Q: What is the starting design, and how does it sit? The target is a Bacillales protein containing a peptidase M10 metallopeptidase domain, possibly shown as one domain only.

Target: MKKIVLGLIVTTSLFTGINSVSAHNLPNAGSESKGWKYVGSHWPSTSTKYFEATTDTWESRFKSGASKFRSESGSKFSISEVSVGNTQNFIENYSSSSATWVARRTVYSVSNDHPARWRIQFNSAKSANSWTTVAAHEIGHVFGLDDLYEGYNNKKLMYGYDSGVRYMQSSDKAGFNYIY

Starting nanobody: EVQLVESGGGLVEAGGSLRLSCVASGLGDSNYLRAWFRQVPGQEREFVSHILWRGRSTYYADSVKGRFTISRDNAKNAMYLQMNELKPDDTAVYYCAAVRLSSGWGTSEEFYDFWGQGTQVTVSS

The predicted pose of the binder on its target:
């Protein structure tokens, strides 16, 4: 049974303008066959900060995923918890039994492919084979990789369906190295 | 309809303590940042403190840090401000406010979408 793990690519409000690729923007690079795709935005550096706006359980699950992501990247990326007064980025839980997603990343105020802030939501009404992998996958969206859907990508971190524990593969790393 | 209702204001001597309450209704299940502001007549509302409704983090203006403590009771949908070591300069109307975390936020009044009616705190010297 497949469970959908979806990341939202980019969210901009109609009142703040339309998210679009501009002069600084990376092209729509990558493909299923390359084993990575660009999501259309990426955090401006390999270091990001967040606060948790959720329960101890989801905080622990996110920290486990951040540790997995950092370790598998060879410490290329840093994901650090700080207090609410020191960042606009956050994680939260959300409960919807009718939604098809188990987690998603949303970005705000994107300019030149760089969001000003991000959030990651975990759907607490859903189950996942590995919440650590789900969290690491959503961090992958923060750093610019999109979902993969072809079955031959089913062991890669950025695979968009819940195929169990997945790992950052050389192709995922190639995508991150293209962006950063 | 969103309603925020403050209570607990009053007259207190300098050095004293007071506890404000703010009860909310109509916010639903959204993840809000809830805050206290205060206002002296003729001035803009000044940030006092805010609290995550989910999570553990709080934040204070420098002028109240160490003397005021923000807290919450999620079951009662209530936010509190324990004000200790009160000074005449703390005299103001105190407001509770709220904003969705997804909307972006800060320490200026323009970031907050919902406001209570205010409760007067008067600190006599």
């Amino acid at each position: 049974m497949k469970k959908i793990v979806l990341g939202l690519i980019v969210t901009t409000s109609l009142f703040t303008g339309i998210n679009s690729v501009s002069a600084h923007n990376l092209p729509n690079a990558g493909s299923e066959s390359k084993g990575w795709k660009y999501v259309g935005s990426h955090w401006p550096s390999t270091s990001t900060k967040y606060f948790e706006a959720t329960t101890d359980t989801w905080e622990s699950r996110f920290k486990s995923g951040a540790s997995k992501f950092r370790s598998e990247s060879g410490s290329k990326f840093s994901i650090s918890e700080v207090s609410v007064g020191n960042t606009q980025n956050f994680i939260e839980n959300y409960s919807s039994s009718s939604a098809t997603w188990v987690a998603r990343r949303t970005v705000y105020s994107v300019s030149n492919d760089h969001p000003a802030r991000w959030r990651i939501q975990f759907n607490s009404a859903k189950s996942a084979n590995s919440w650590t992998t789900v969290a690491a996958h959503e961090i992958g969206h923060v750093f610019g990789l999109d979902d993969l859907y072809e079955g031959y990508n089913n062991k890669k971190l950025m695979y968009g369906y819940d195929s169990g524990v997945r790992y950052m593969q050389s192709s995922d790393k190639a995508g991150f190295n293209y962006i950063y | 309809e969103v309603q925020l209702v403050e209570s607990g204001g009053g007259l207190v001597e300098a050095g004293g303590s007071l506890r404000l309450s703010c009860v909310a209704s109509g916010l639903g299940d959204s993840n809000y940042l809830r805050a206290w502001f205060r206002q002296v007549p003729g001035q803009e509302r000044e940030f006092v403190s805010h609290i995550l409704w989910r999570g553990r983090s709080t934040y204070y203006a420098d002028s109240v840090k160490g003397r005021f403590t923000i807290s919450r009771d999620n079951a009662k949908n209530a936010m509190y401000l324990q004000m200790n070591e009160l000074k005449p300069d703390d005299t103001a109307v105190y407001y509770c406010a709220a904003v969705r975390l997804s909307s972006g936020w800060g320490t200026s009044e323009e970031f907050y979408d919902f406001w209570g009616q205010g409760t007067q705190v008067t600190v006599s010297s």

A: CDR2 lies along the target's stretch from Phe51 to Glu59 and against its Val84. CDR3 meets target Phe51, Val84, Gln88, Phe90 and Arg117, while CDR1 reaches target Ala53 and Glu92. Numbering is sequential along each chain, not an antibody scheme. All structures and binding effects here come from computer prediction, not laboratory measurement.

Q: With that as the baseline, the binder's Ser102 hydrogen-bonds through its backbone to target Arg117. Is S102R predicted to be beneficial, detrimental or neutral?

A: Neutral, so the baseline stays. Arginine keeps the backbone bond, which needs no particular side chain, and adds no contact.

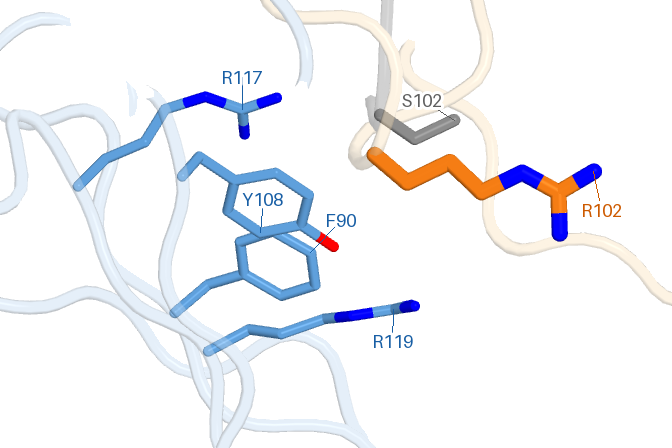
S102R beside target Arg117 and Arg119, with the old side chain gray, the new one orange and target residues blue. Only one of the repeated predictions is pictured each time, with dashes for its possible hydrogen bonds; the text follows the consensus of the predictions, so the two can differ.

Q: How does S102P, at the same backbone-bonded serine, affect recognition of the target?

A: Predicted recognition suffers badly, and no reliable pose emerges. Proline lacks an amide hydrogen and restricts the backbone, either of which could disrupt the link to target Arg117.

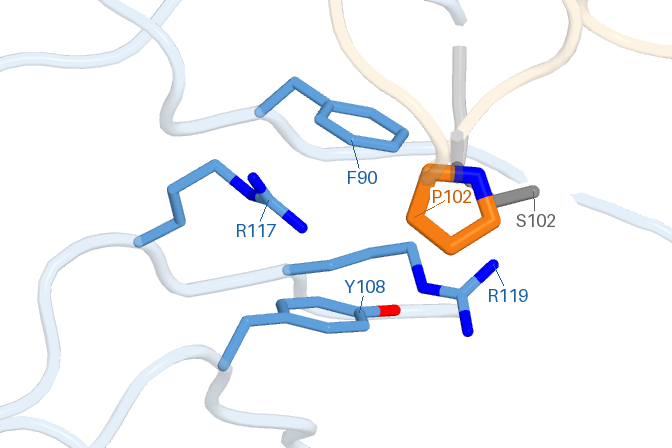
S102P with target Phe90, Tyr108, Arg117 and Arg119.

Q: The binder's Gly55 shares a backbone-to-backbone hydrogen bond with target Thr54. Does G55N weaken or strengthen the association?

A: It is predicted to weaken it. Asn55 bonds to target Glu52 and its backbone instead, and the binder's Ser57 loses its bond to target Val84. Accommodating a side chain probably shifts the loop.

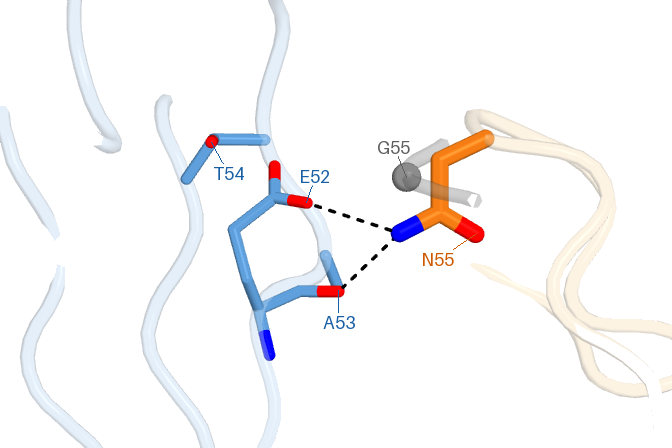
G55N with target Glu52, Ala53 and Thr54.

Q: Does binding survive G55I, replacing that same link to target Thr54?

A: No, predicted binding weakens sharply, with no dependable placement. Branched isoleucine may be too bulky, or unable to adopt the backbone shape glycine allows.

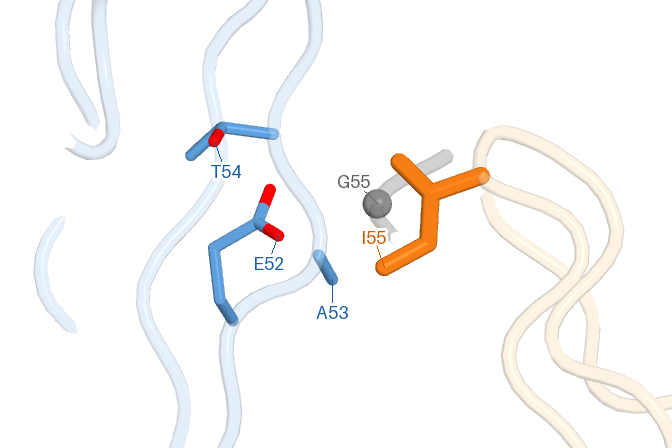
G55I with target Glu52, Ala53 and Thr54.

Q: The binder's Arg54 rests on target Ala53 and Thr54 and bonds to the Asn93 backbone. Its Ser57 touches target Val84 and bonds to that backbone. Which label fits R54K/S57A?

A: Strongly detrimental in the prediction, leaving the pose uncertain. Lysine keeps the charge but offers fewer hydrogen-bond geometries, and alanine lacks the hydroxyl. Either loss could be responsible.

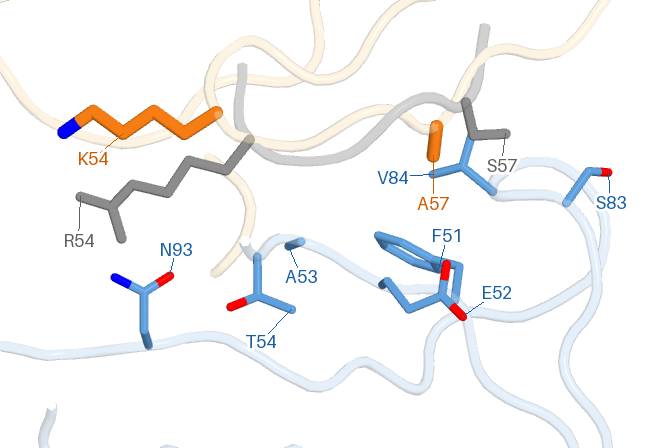
R54K/S57A with target Ala53, Thr54, Val84 and Asn93.

Q: The binder's Leu52 nestles against target Phe51, Ala53 and Val84, and its Ser102 bonds to target Arg117. What does L52G/S102G do to recognition?

A: It is predicted to suffer greatly, and no convincing complex forms. Losing leucine's hydrophobic bulk is a plausible cause, though the glycines may also loosen both loops.

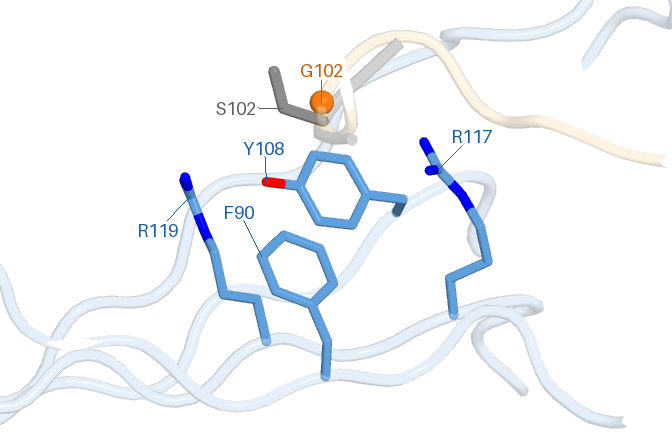
S102G with target Phe90, Tyr108, Arg117 and Arg119.

Q: The binder's Asn31 hydrogen-bonds to target Glu92 and the Ala53 backbone. Does N31Y strengthen or weaken the association?

A: It weakens the modelled association. Tyr31 leans on target Glu92 and bonds to the Asn93 backbone, giving up both original bonds. A compact amide seems better suited to bridging those partners.

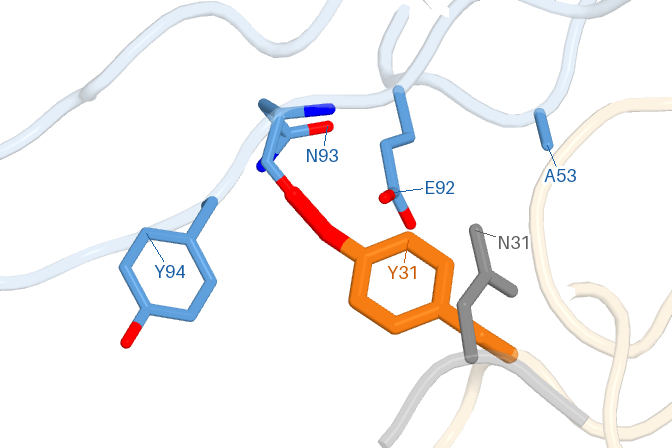
N31Y with target Ala53, Glu92, Asn93 and Tyr94.

Q: N31T/R54N replaces that bridging asparagine and the arginine spanning target Ala53, Thr54 and Asn93. Does binding come through intact?

A: No, it is expected to weaken greatly, and the binder finds no trustworthy position. Both replacements are shorter and may miss their partners, but their effects cannot be separated.

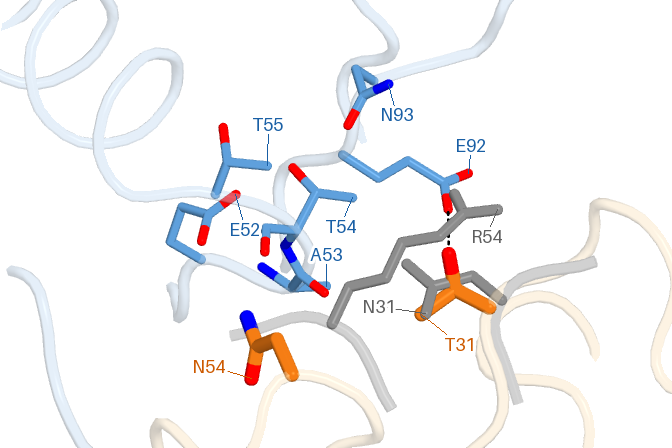
N31T/R54N with target Ala53, Thr54, Glu92 and Asn93.

Q: The binder's Trp105 lies against target Phe51, Val84 and Gln88, and its backbone bonds to Gln88. How would you label W105I?

A: Beneficial by prediction, and it becomes the baseline. Ile105 keeps the contact with target Phe51 and the bond to Gln88, although the binder's Leu101 loses its backbone bond to target Arg117. The contacts do not explain the gain; perhaps a smaller hydrophobic group fits more comfortably.

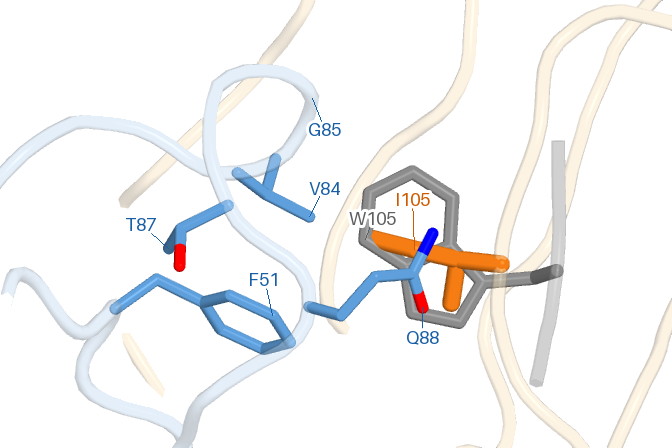
W105I with target Phe51, Val84 and Gln88.

Q: The binder's Asn31 bridges target Ala53 and Glu92, while its Ser103 only grazes target Arg117. How does recognition respond to N31T/S103K?

A: Predicted recognition falls steeply. Thr31 loses both hydrogen bonds, and Lys103 still only brushes target Arg117. The missing bonds are a likely cause, though placing lysine near arginine could contribute.

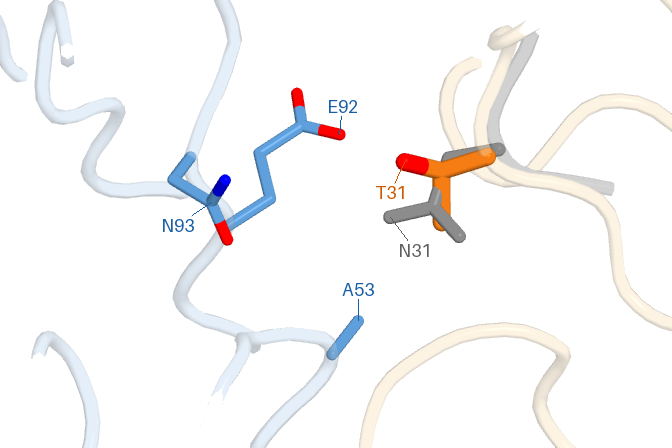
N31T with target Ala53, Glu92 and Asn93.

Q: The binder's Thr58 has only slight contact with target Val84. Does T58D weaken or strengthen the association?

A: Neither, as modelled, so it is not kept. Asp58 merely skims target Ser83 and Val84, and is probably too peripheral for its charge to matter.

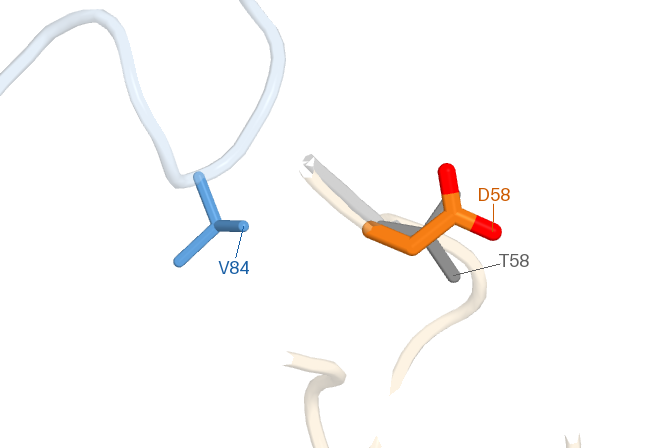
T58D beside target Val84.

Q: The binder's Gly55 bonds to target Thr54, and its Ile105 touches target Phe51 and bonds to Gln88. Does binding survive G55S/I105V?

A: No, predicted binding drops markedly. Val105 keeps those contacts, but Ser55 trades target Thr54 for Glu52 and Ala53. The binder's His50 gains contact with target Val84, while its Arg54 lifts off target Ala53 and Thr54 and its Arg56 loses a salt bridge to target Asp56. Given the other Gly55 mutations, serine is the likelier cause, though it is not isolated.

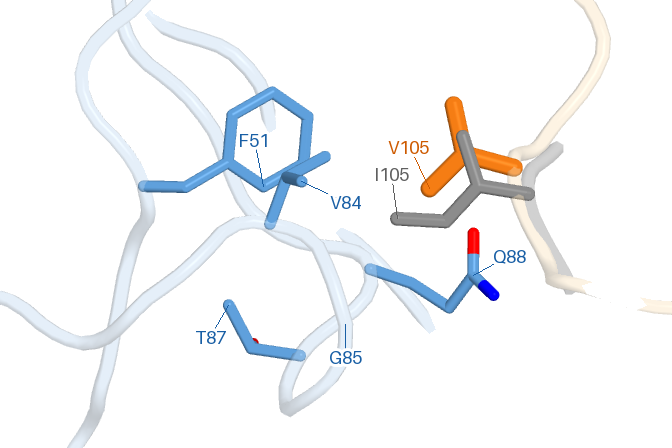
I105V with target Phe51, Val84 and Gln88.

Q: The binder's Leu101 sits against target Phe51 and Phe90. Is L101F beneficial, detrimental or neutral?

A: Highly detrimental, by prediction. Phe101 touches both rings and adds target Ala53, while the binder's Ser57 loses a contact with target Ser83. That hardly explains so large a drop, but the rigid ring may fit poorly.

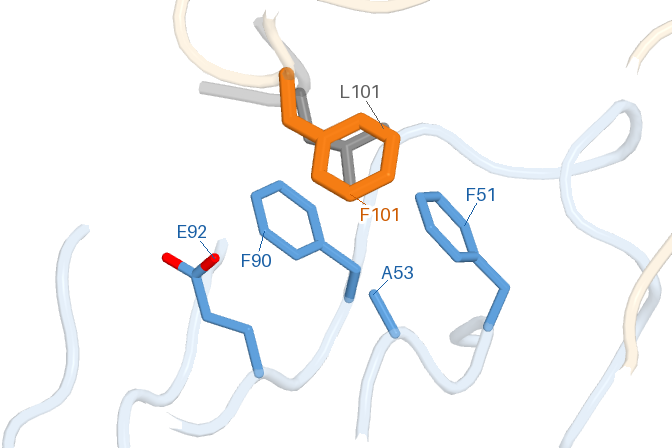
L101F with target Phe51, Ala53, Phe90 and Glu92.

Q: The binder's His50 is just within reach of target Val84 and Gly85, and its Ser102 has the backbone bond to target Arg117. What happens to recognition with H50Y/S102Q?

A: Predicted recognition improves, and both mutations join W105I in the baseline. Tyr50 settles against target Val84, while Gln102 keeps the backbone bond and adds a hydrogen bond to target Arg119. A larger ring and a longer polar side chain could each help, so neither gets sole credit.

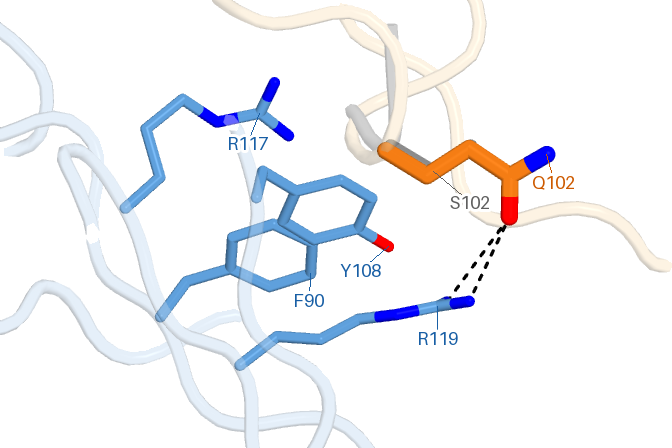
S102Q with target Phe90, Tyr108, Arg117 and Arg119.

Q: The binder's Leu52 now contacts target Phe51 and Val84, and its Ser103 grazes target Arg117. Does L52I/S103Y strengthen or weaken the association?

A: It weakens the computed association. Ile52 adds target Ala53, and Tyr103 stays marginal. The binder's Asn31 loses its bond to target Glu92, and its Arg54 slips off target Ala53 and Thr54. Isoleucine's branching may displace these neighbours, though tyrosine could share the blame.

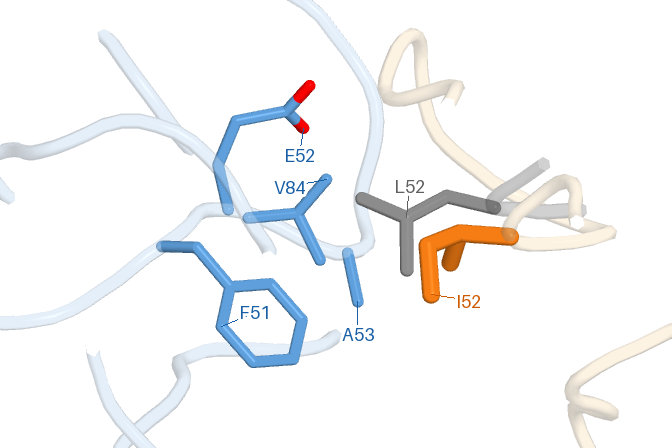
L52I with target Phe51, Glu52, Ala53 and Val84.

Q: L52K/R56I replaces that leucine and the binder's Arg56, which forms salt bridges with target Glu52, Asp56 and Glu59, near target Lys63. Does binding stay intact?

A: No, it is predicted to weaken severely, with no credible pose. The pair puts a charge at a hydrophobic patch and removes one from an acidic patch, and either mismatch might suffice.

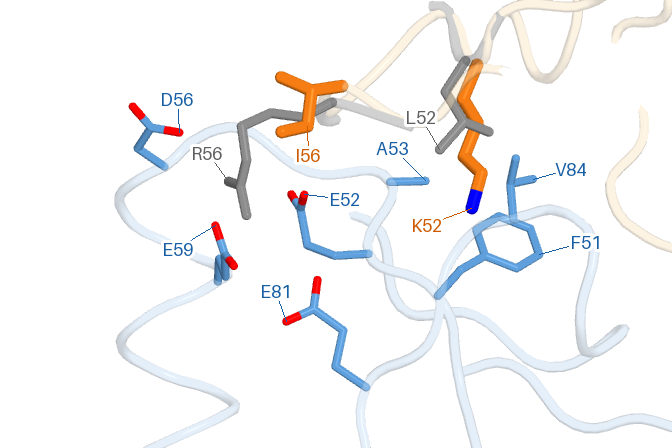
L52K/R56I laid onto the earlier design's pose, with target Phe51, Glu52, Asp56, Glu59 and Val84.

Q: Which design is best overall?

A: The one carrying H50Y/S102Q/W105I. Its predicted binding is far better than the start's, and its interface is modelled with confidence.

Final nanobody: EVQLVESGGGLVEAGGSLRLSCVASGLGDSNYLRAWFRQVPGQEREFVSYILWRGRSTYYADSVKGRFTISRDNAKNAMYLQMNELKPDDTAVYYCAAVRLQSGIGTSEEFYDFWGQGTQVTVSS

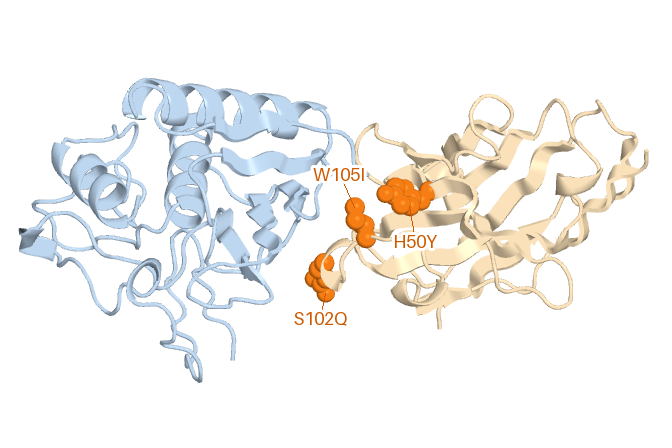
The whole final complex, with the target pale blue, the binder pale orange and side chains differing from the start as orange spheres.

Q: What does this target want from a binder?

A: The predictions favor medium-sized aliphatic side chains against the target's hydrophobic patch of Phe51, Val84 and Phe90: the binder's Leu52, Leu101 and Ile105. They also favor Tyr50 on target Val84 together with Gln102 reaching target Arg119.

Around that patch, they favor keeping the binder's polar links: Asn31 to target Ala53 and Glu92, Gly55 to target Thr54, Arg54 to target Asn93, Ser57 to target Val84, and Arg56 to the target's acidic Glu52, Asp56 and Glu59. Support for Leu52, Arg54, Arg56 and Ser57 comes only from contacts and paired mutations.

The predictions argue against side chains at binder position 55, proline at 102, aromatic rings at 31 or 101, and a return to tryptophan at 105. Extra contacts appear to help little when they displace existing hydrogen bonds.